# Mutations in a nanobody designed against a universal stress protein

The target is a universal stress protein from Bacillales.

Target sequence: MFRKILLPIDGSEHSKRAVDAAISICKGKNQCRITLLTIQHSLPLWIGEMAFAYAEVETKLEKECNDMLSPFKERIQAEGVVCQSLVIKSSSPAYEIYSIAKDHNFDLIVMGSRGLGKVSELWLGSVSHTVVQQAPCPVLVVK

Starting nanobody, numbered sequentially rather than by an antibody scheme: EVQLVESGGGLVQAGGSLRLSCVASGIDISNHLMAWYRQPPGNERDWVATIYSDYISYADSVKGRFTVSRDNAKNTLYLQMNSLEPEDTATYYCWDSANDIWGQGTLVTVSS

Predicted complex (target, then binder):
């Protein structure tokens, strides 16, 4: 049975439903835990040439990520599920997701089918599509 | 054999500081996704902080007071706890995600 769930989150409606699905899988099970993962986009190098502006923008983005994660952590904890969160910086979200799952032996990835950018309803977003193709474990895509 | 061993716990007065250590043996924990958890008396295990490579995330209740660090040369994860409050009283555990192992824990007691 699933014990270590990786749950990438970006605040989209699909992402919110992914939280509910992960809770449903883990709820009431001893030793099931959820890792919330948010990937903050790396800032372009040209912003770094304006060092004071870079630091201010980076601090704002980090605060926005933490504010977005807080209600999800509360929901998971309220259901009695052990959880933790991690914010990382990368321009390659899919790569980070499947690499973390591989390197740290996650046994399930639960994620929304699309992110904040809302593409057409035809198919998976680019991140979830790549994760499904590359992941070392089952992927539950929540529409 | 793969082990995590926590140490550094003890009795401290409110406002004090302690540094906890989590020494890994049988594995190299460099860049591992690892976490600190705590279990207050009579309560469930609460998340404290997570480290992955150089990325660190903290629970809101400890942010600004606790600092996680890692010494790869000593294969050790640290939790520096400052401005301790009685509510920080708990058994503190480290966890390694890659091997899904816990240490045995170290007790921290904060008296008022």
């Amino acid at each position: 049975m699933f014990r270590k769930i990786l749950l990438p989150i970006d605040g989209s409606e699909h992402s919110k439903r992914a939280v509910d699905a992960a809770i449903s899988i883990c709820k009431g099970k001893n030793q099931c835990r959820i890792t919330l993962l948010t990937i903050q986009h790396s800032l372009p190098l040209w912003i770094g040439e304006m060092a004071f502006a870079y630091a201010e923008v980076e601090t704002k983005l980090e605060k926005e990520c933490n504010d977005m994660l807080s209600p999800f952590k509360e929901r998971i904890q309220a259901e009695g599920v052990v959880c933790q969160s991690l914010v990382i910086k990368s321009s390659s979200p899919a790569y980070e997701i499947y690499s973390i799952a591989k390197d740290h032996n996650f046994d399930l990835i639960v994620m929304g089918s699309r992110g904040l950018g809302k593409v057409s309803e035809l198919w998976l977003g680019s991140v979830s599509h790549t994760v499904v193709q590359q992941a070392p474990c089952p992927v539950l895509v929540v529409k | 054999e793969v082990q995590l061993v926590e140490s550094g716990g003890g009795l401290v007065q409110a406002g004090g500081s302690l540094r906890l250590s989590c020494v890994a043996s049988g594995i190299d924990i460099s860049n591992h996704l690892m976490a600190w958890y705590r279990q207050p008396p009579g309560n469930e295990r609460d998340w404290v902080a997570t480290i992955y490579s150089d990325y660190i995330s903290y629970a809101d209740s400890v942010k600004g007071r606790f600092t996680v660090s890692r010494d790869n040369a000593k294969n050790t994860l640290y939790l520096q706890m400052n401005s301790l409050e009685p509510e920080d009283t708990a058994t503190y555990y480290c966890w390694d995600s890659a091997n899904d192992i816990w240490g045995q824990g170290t007790l921290v007691t904060v008296s008022s």

All structures and binding effects described here are computed predictions, not experimental measurements.

1. What happens when the binder takes Y52→W and Y55→L, both in CDR2? Prediction: Predicted binding is greatly reduced relative to the starting design. Binder Y52 originally rests against target L86, I88, I100 and H104, while Y55 lies along target I88 and K89 and hydrogen-bonds to the K89 backbone. The candidate cannot be placed reliably on the target. Tryptophan may be too bulky, and leucine has no hydroxyl for hydrogen bonding. Neither mutation is kept.

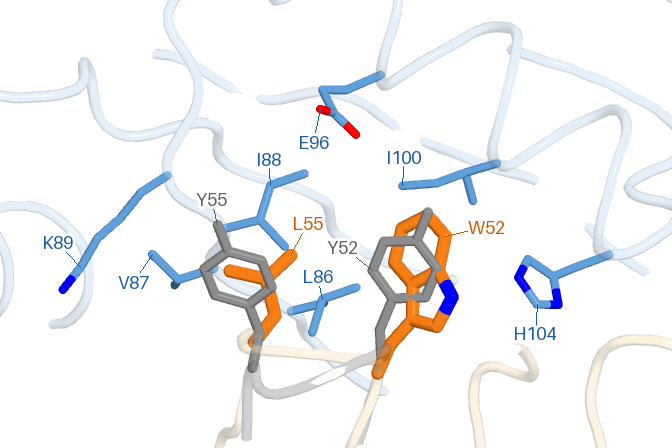
Y52→W and Y55→L overlaid on the earlier pose near target L86, I88, K89 and H104, with old side chains gray, new ones orange and target residues blue. These views use one predicted model apiece and draw its polar contacts as dashes; a bond that most other predictions lack is treated as absent in the text.

2. How does the binder fare with L33→H in CDR1 and Y52→L in CDR2? Prediction: This candidate is a much poorer predicted binder than the start. Binder L33 touches target H104 and F106, and its backbone hydrogen-bonds to H104. With both mutations, no dependable binding arrangement emerges. A more polar histidine and a smaller leucine may cover this largely hydrophobic patch less well.

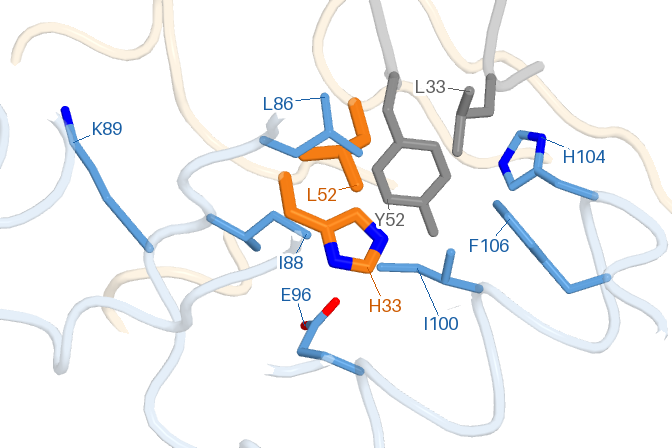
L33→H and Y52→L beside target L86, I100, H104 and F106.

3. What follows from H32→L in CDR1 together with T50→W in CDR2? Prediction: Predicted affinity decreases sharply. Binder H32 only grazes target H104, whereas T50 hydrogen-bonds to target Q84 and sits against L86. The candidate's placement is uncertain, but a large indole replacing a small hydroxyl-bearing side chain could both break that bond and crowd the target strand.

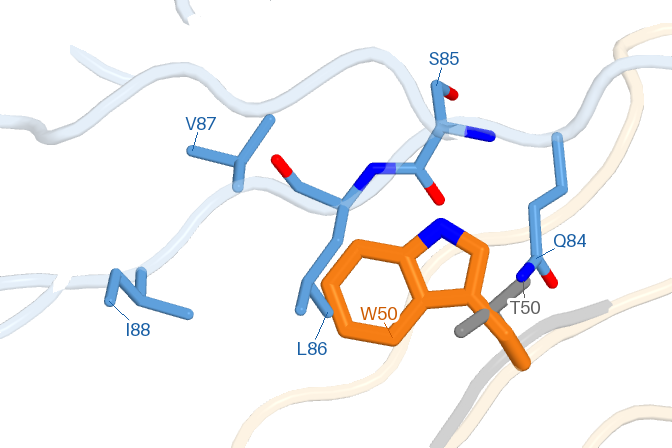
T50→W overlaid on the earlier pose, along target Q84 to I88.

4. How does the calculation treat N31→S in CDR1 paired with Y52→W? Prediction: The pair is strongly disfavored by the calculation. Binder N31 makes only marginal contact with target H104, and the mutated binder finds no convincing position. Since Y52→W also appears in candidate 1, suspicion falls on its fit among target L86, I100 and H104, although it has not been tested alone.

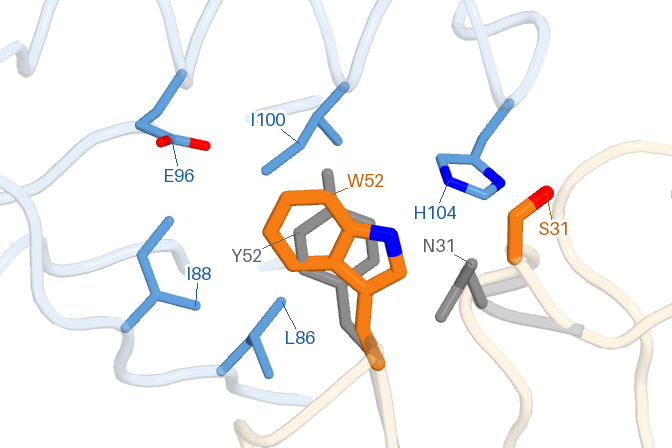
N31→S and Y52→W superimposed on the earlier pose near target L86, I100 and H104.

5. What is the effect of L33→A in CDR1 with Y52→K in CDR2? Prediction: Predicted binding is again greatly reduced. The new contacts cannot be assigned reliably. Alanine would shorten the side chain that meets target H104 and F106, and lysine would put a charge where an aromatic ring covers target L86 and I100. As in candidate 2, lost hydrophobic contact is a plausible cause.

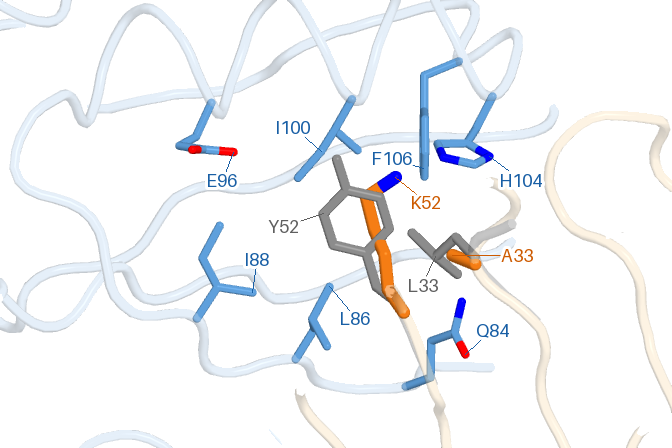
L33→A and Y52→K overlaid on the earlier pose near target L86, I100, H104 and F106.

6. What do I29→L in CDR1 and S97→L in CDR3 do? Prediction: They make a far poorer predicted binder. Binder I29 has no persistent target contact, while the backbone of S97 hydrogen-bonds to target K4. No trustworthy complex results from the mutations. A larger side chain at 97 might displace that backbone, or the change at 29 might reshape CDR1.

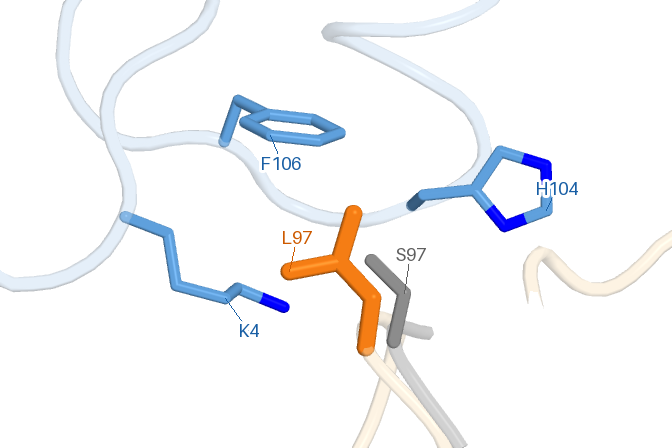
S97→L placed on the earlier pose beside target K4, H104 and F106.

7. How does S57→L in CDR2 combine with S97→H in CDR3? Prediction: Predicted affinity decreases steeply. In the starting design, binder S57 hydrogen-bonds to the backbone of target V87, and S97 bonds through its own backbone to target K4. The candidate's binding geometry is unresolved. Leucine cannot offer a side-chain hydrogen bond to the target strand, and histidine may need more room than position 97 allows.

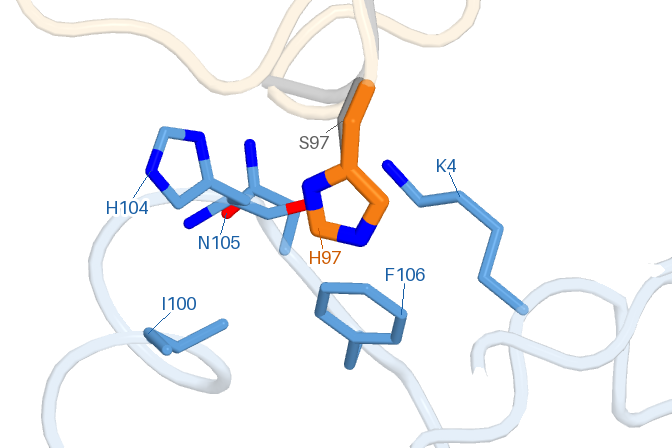
S97→H overlaid on the earlier pose near target K4, H104 and N105.

8. What happens when CDR3 receives A98→Y and D100→Y? Prediction: The calculation strongly disfavors this candidate. The backbone of binder A98 originally hydrogen-bonds to target N105, and D100 forms salt bridges with target R3 and R33. No clear binding mode remains. Tyrosine at 100 removes the charge that complements those arginines, and the added rings may also crowd the loop.

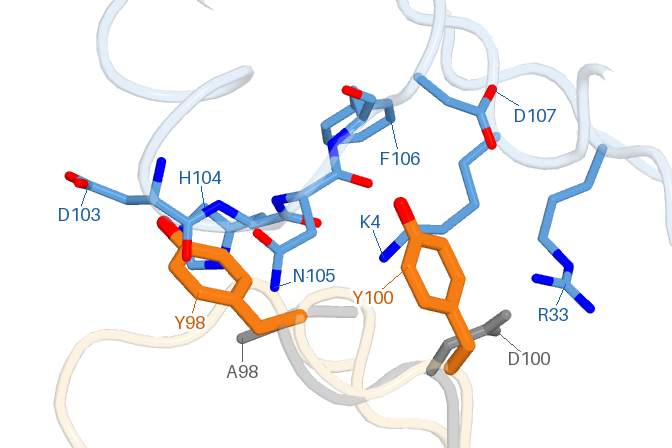
A98→Y and D100→Y superimposed on the earlier pose near target K4, R33 and N105.

9. How do S97→E and A98→Q, both in CDR3, compare with the starting design? Prediction: Predicted binding is reduced by a wide margin. The original residues bond through their backbones to target K4 and N105, whereas the replacements cannot be positioned with confidence. Glutamate might seem a natural partner for lysine, but longer side chains here may disturb the loop's close approach.

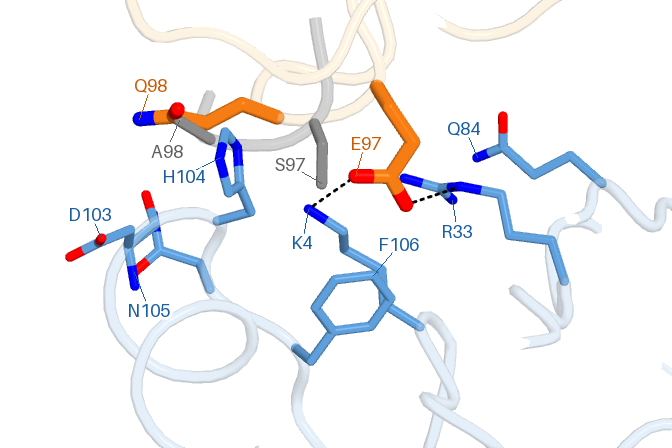
S97→E and A98→Q with target K4, R33, H104 and N105.

10. What results from Y55→T and S57→N in CDR2? Prediction: Predicted binding is essentially unchanged, so the start remains the best design so far. Binder T55 gives up tyrosine's contacts with target I88 and K89 and merely brushes V87. Binder N57 preserves the hydrogen bond to the V87 backbone and adds contact with target L86 and V87. The gain at one position may offset the loss at the other.

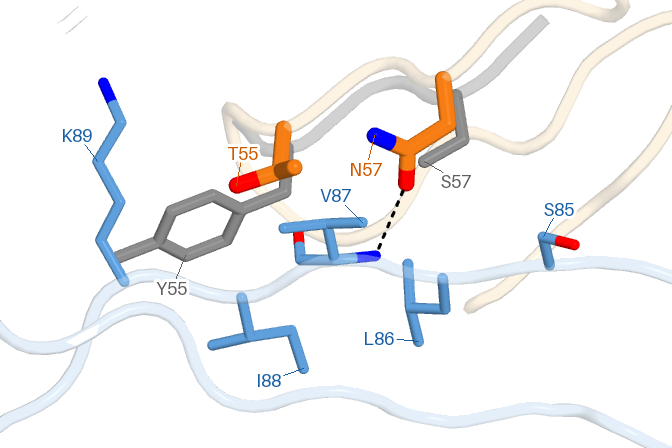
Y55→T and S57→N along target S85 to K89.

11. How does the binder respond to H32→T in CDR1 and T50→Y in CDR2? Prediction: It becomes a much poorer predicted binder. The light touch of binder H32 on target H104 and the bond from T50 to target Q84 give way to an ill-defined complex. Together with candidate 3, this suggests that an aromatic ring does not fit at 50, though both candidates also alter position 32.

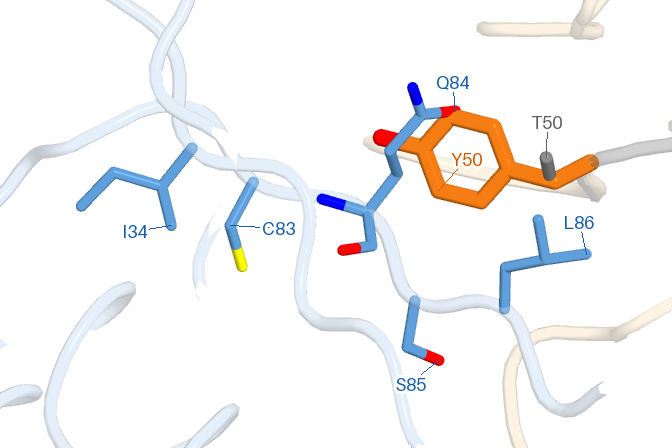
T50→Y overlaid on the earlier pose near target Q84, S85 and L86.

12. What about T50→W in CDR2 with D100→Q in CDR3? Prediction: There is a large decrease in predicted affinity. The model cannot settle on a placement for this candidate. Tryptophan may again crowd target Q84 and L86, while neutral glutamine cannot reproduce aspartate's salt bridges to target R3 and R33. Either mutation could be responsible.

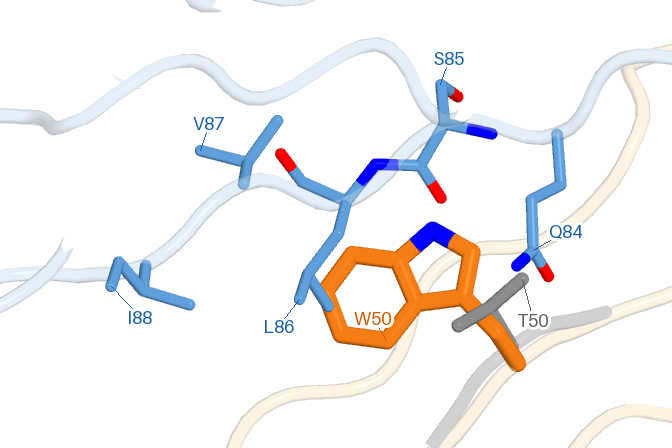
T50→W placed on the earlier pose beside target Q84, L86 and I88.

13. What results from Y55→Q and S57→T in CDR2? Prediction: Predicted binding is improved, and this becomes the best design so far. Binder Q55 no longer leans on target K89, but retains the hydrogen bond to its backbone and the contact with I88. Binder T57 keeps the bond to the target V87 backbone and also meets S85 and L86. Threonine's extra methyl group may fill space along the strand, although the mutations are not tested separately. Both carry forward.

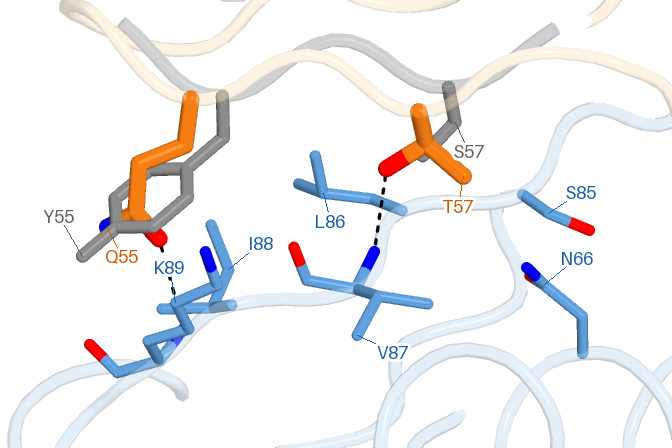
Y55→Q and S57→T beside target S85, L86, V87, I88 and K89.

14. Starting from candidate 13, what do S53→R and Q55→Y in CDR2 do? Prediction: Predicted affinity increases greatly, making this the best design so far. Binder S53 has no lasting target contact, but R53 forms a salt bridge with E96 on a target helix. The restored Y55 lies against target I88 and K89 and keeps the backbone hydrogen bond. Elsewhere, binder D60 gains a hydrogen bond to target S70, while binder Y52 and S97 lose contact with target I88 and H104, respectively. Charge pairing and fuller coverage of the strand may both contribute, and both mutations are kept.

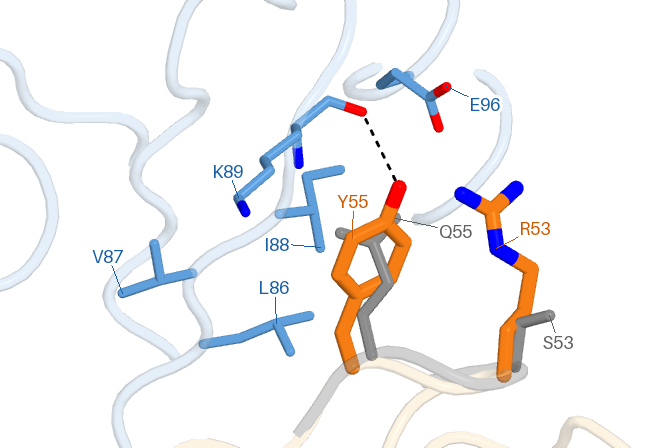
S53→R and Q55→Y with target I88, K89 and E96.

15. How do D28→N in CDR1 and R53→K in CDR2 compare with candidate 14? Prediction: Predicted binding is about the same, and neither mutation is adopted. Binder position 28 makes no sustained target contact before or after. K53 keeps the positive charge but loses the salt bridge to target E96. Meanwhile, binder W95 gains contact with target K4, and S97 hydrogen-bonds to the target H104 backbone. These gains may compensate, or the salt bridge may matter less than candidate 14 suggests.

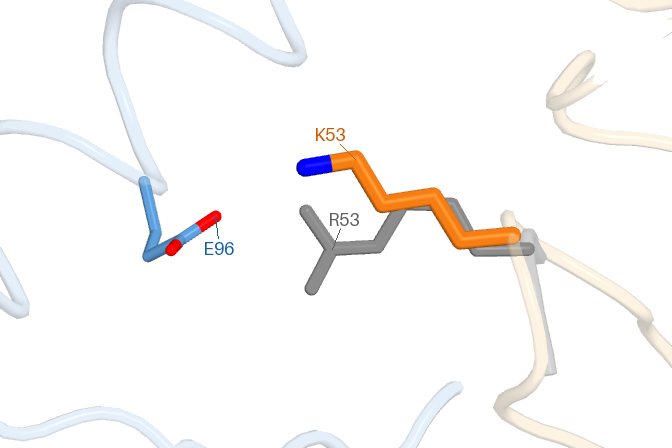
R53→K shown with target E96.

16. What happens when candidate 14 takes N31→E in CDR1 and Y55→L in CDR2? Prediction: The pair is heavily disfavored by the calculation and is dropped. Beforehand, binder N31 just skims target H104, and Y55 engages target I88 and K89. Afterward, the binder has no well-supported position. Leucine cannot supply tyrosine's hydrogen bond, but candidate 10 tolerates losing that bond, so leucine's nonpolar, branched shape or the new charge at 31 may also matter.

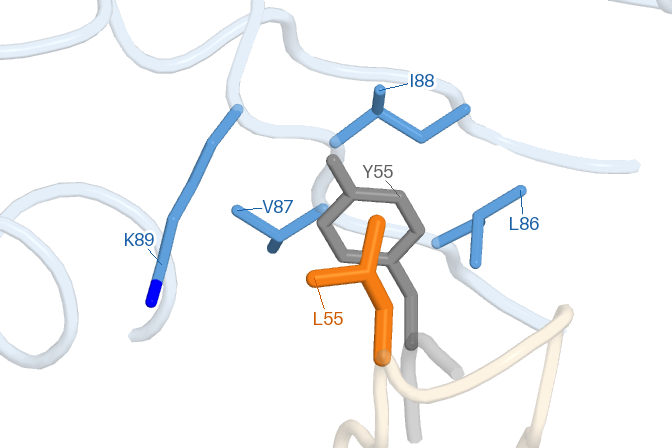
Y55→L beside target L86, V87, I88 and K89.

The best design overall is candidate 14, which differs from the start by S53→R and S57→T. It is a far better predicted binder than the starting design, and its interface is modelled with moderate confidence.

Final sequence: EVQLVESGGGLVQAGGSLRLSCVASGIDISNHLMAWYRQPPGNERDWVATIYRDYITYADSVKGRFTVSRDNAKNTLYLQMNSLEPEDTATYYCWDSANDIWGQGTLVTVSS

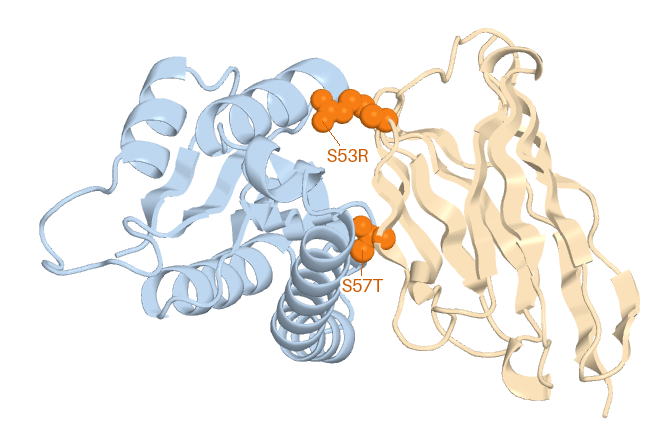
The final complex, with the target pale blue, the binder pale orange and the side chains changed by S53→R and S57→T as orange spheres.

What does this target want from a binder? The predictions favor a CDR2 that follows the target strand from Q84 to K89, combining hydrogen bonds with close nonpolar contact. That means a small polar threonine at binder position 50, a hydrogen-bonding side chain such as threonine at 57, and tyrosine at 55, where glutamine or threonine is tolerated alongside a change at 57. Arginine at 53 can reach target E96, although that salt bridge appears dispensable.

The favored designs also keep hydrophobic L33 and aromatic Y52 over the target patch of L86, I100, H104 and F106. In CDR3, they retain small residues at 97 and 98, whose backbones bond to target K4 and N105, and acidic D100 facing target R3 and R33. Binder Y37, W47 and W95 add aromatic contacts and D60 a hydrogen bond, but no mutation tests them.

The predictions argue against aromatic bulk at 50, larger side chains at 97 and 98, leucine at 55 or 57, replacing L33 or Y52, and removing the charge at 100. Because every candidate carries a pair of mutations, these preferences for individual positions remain inferences.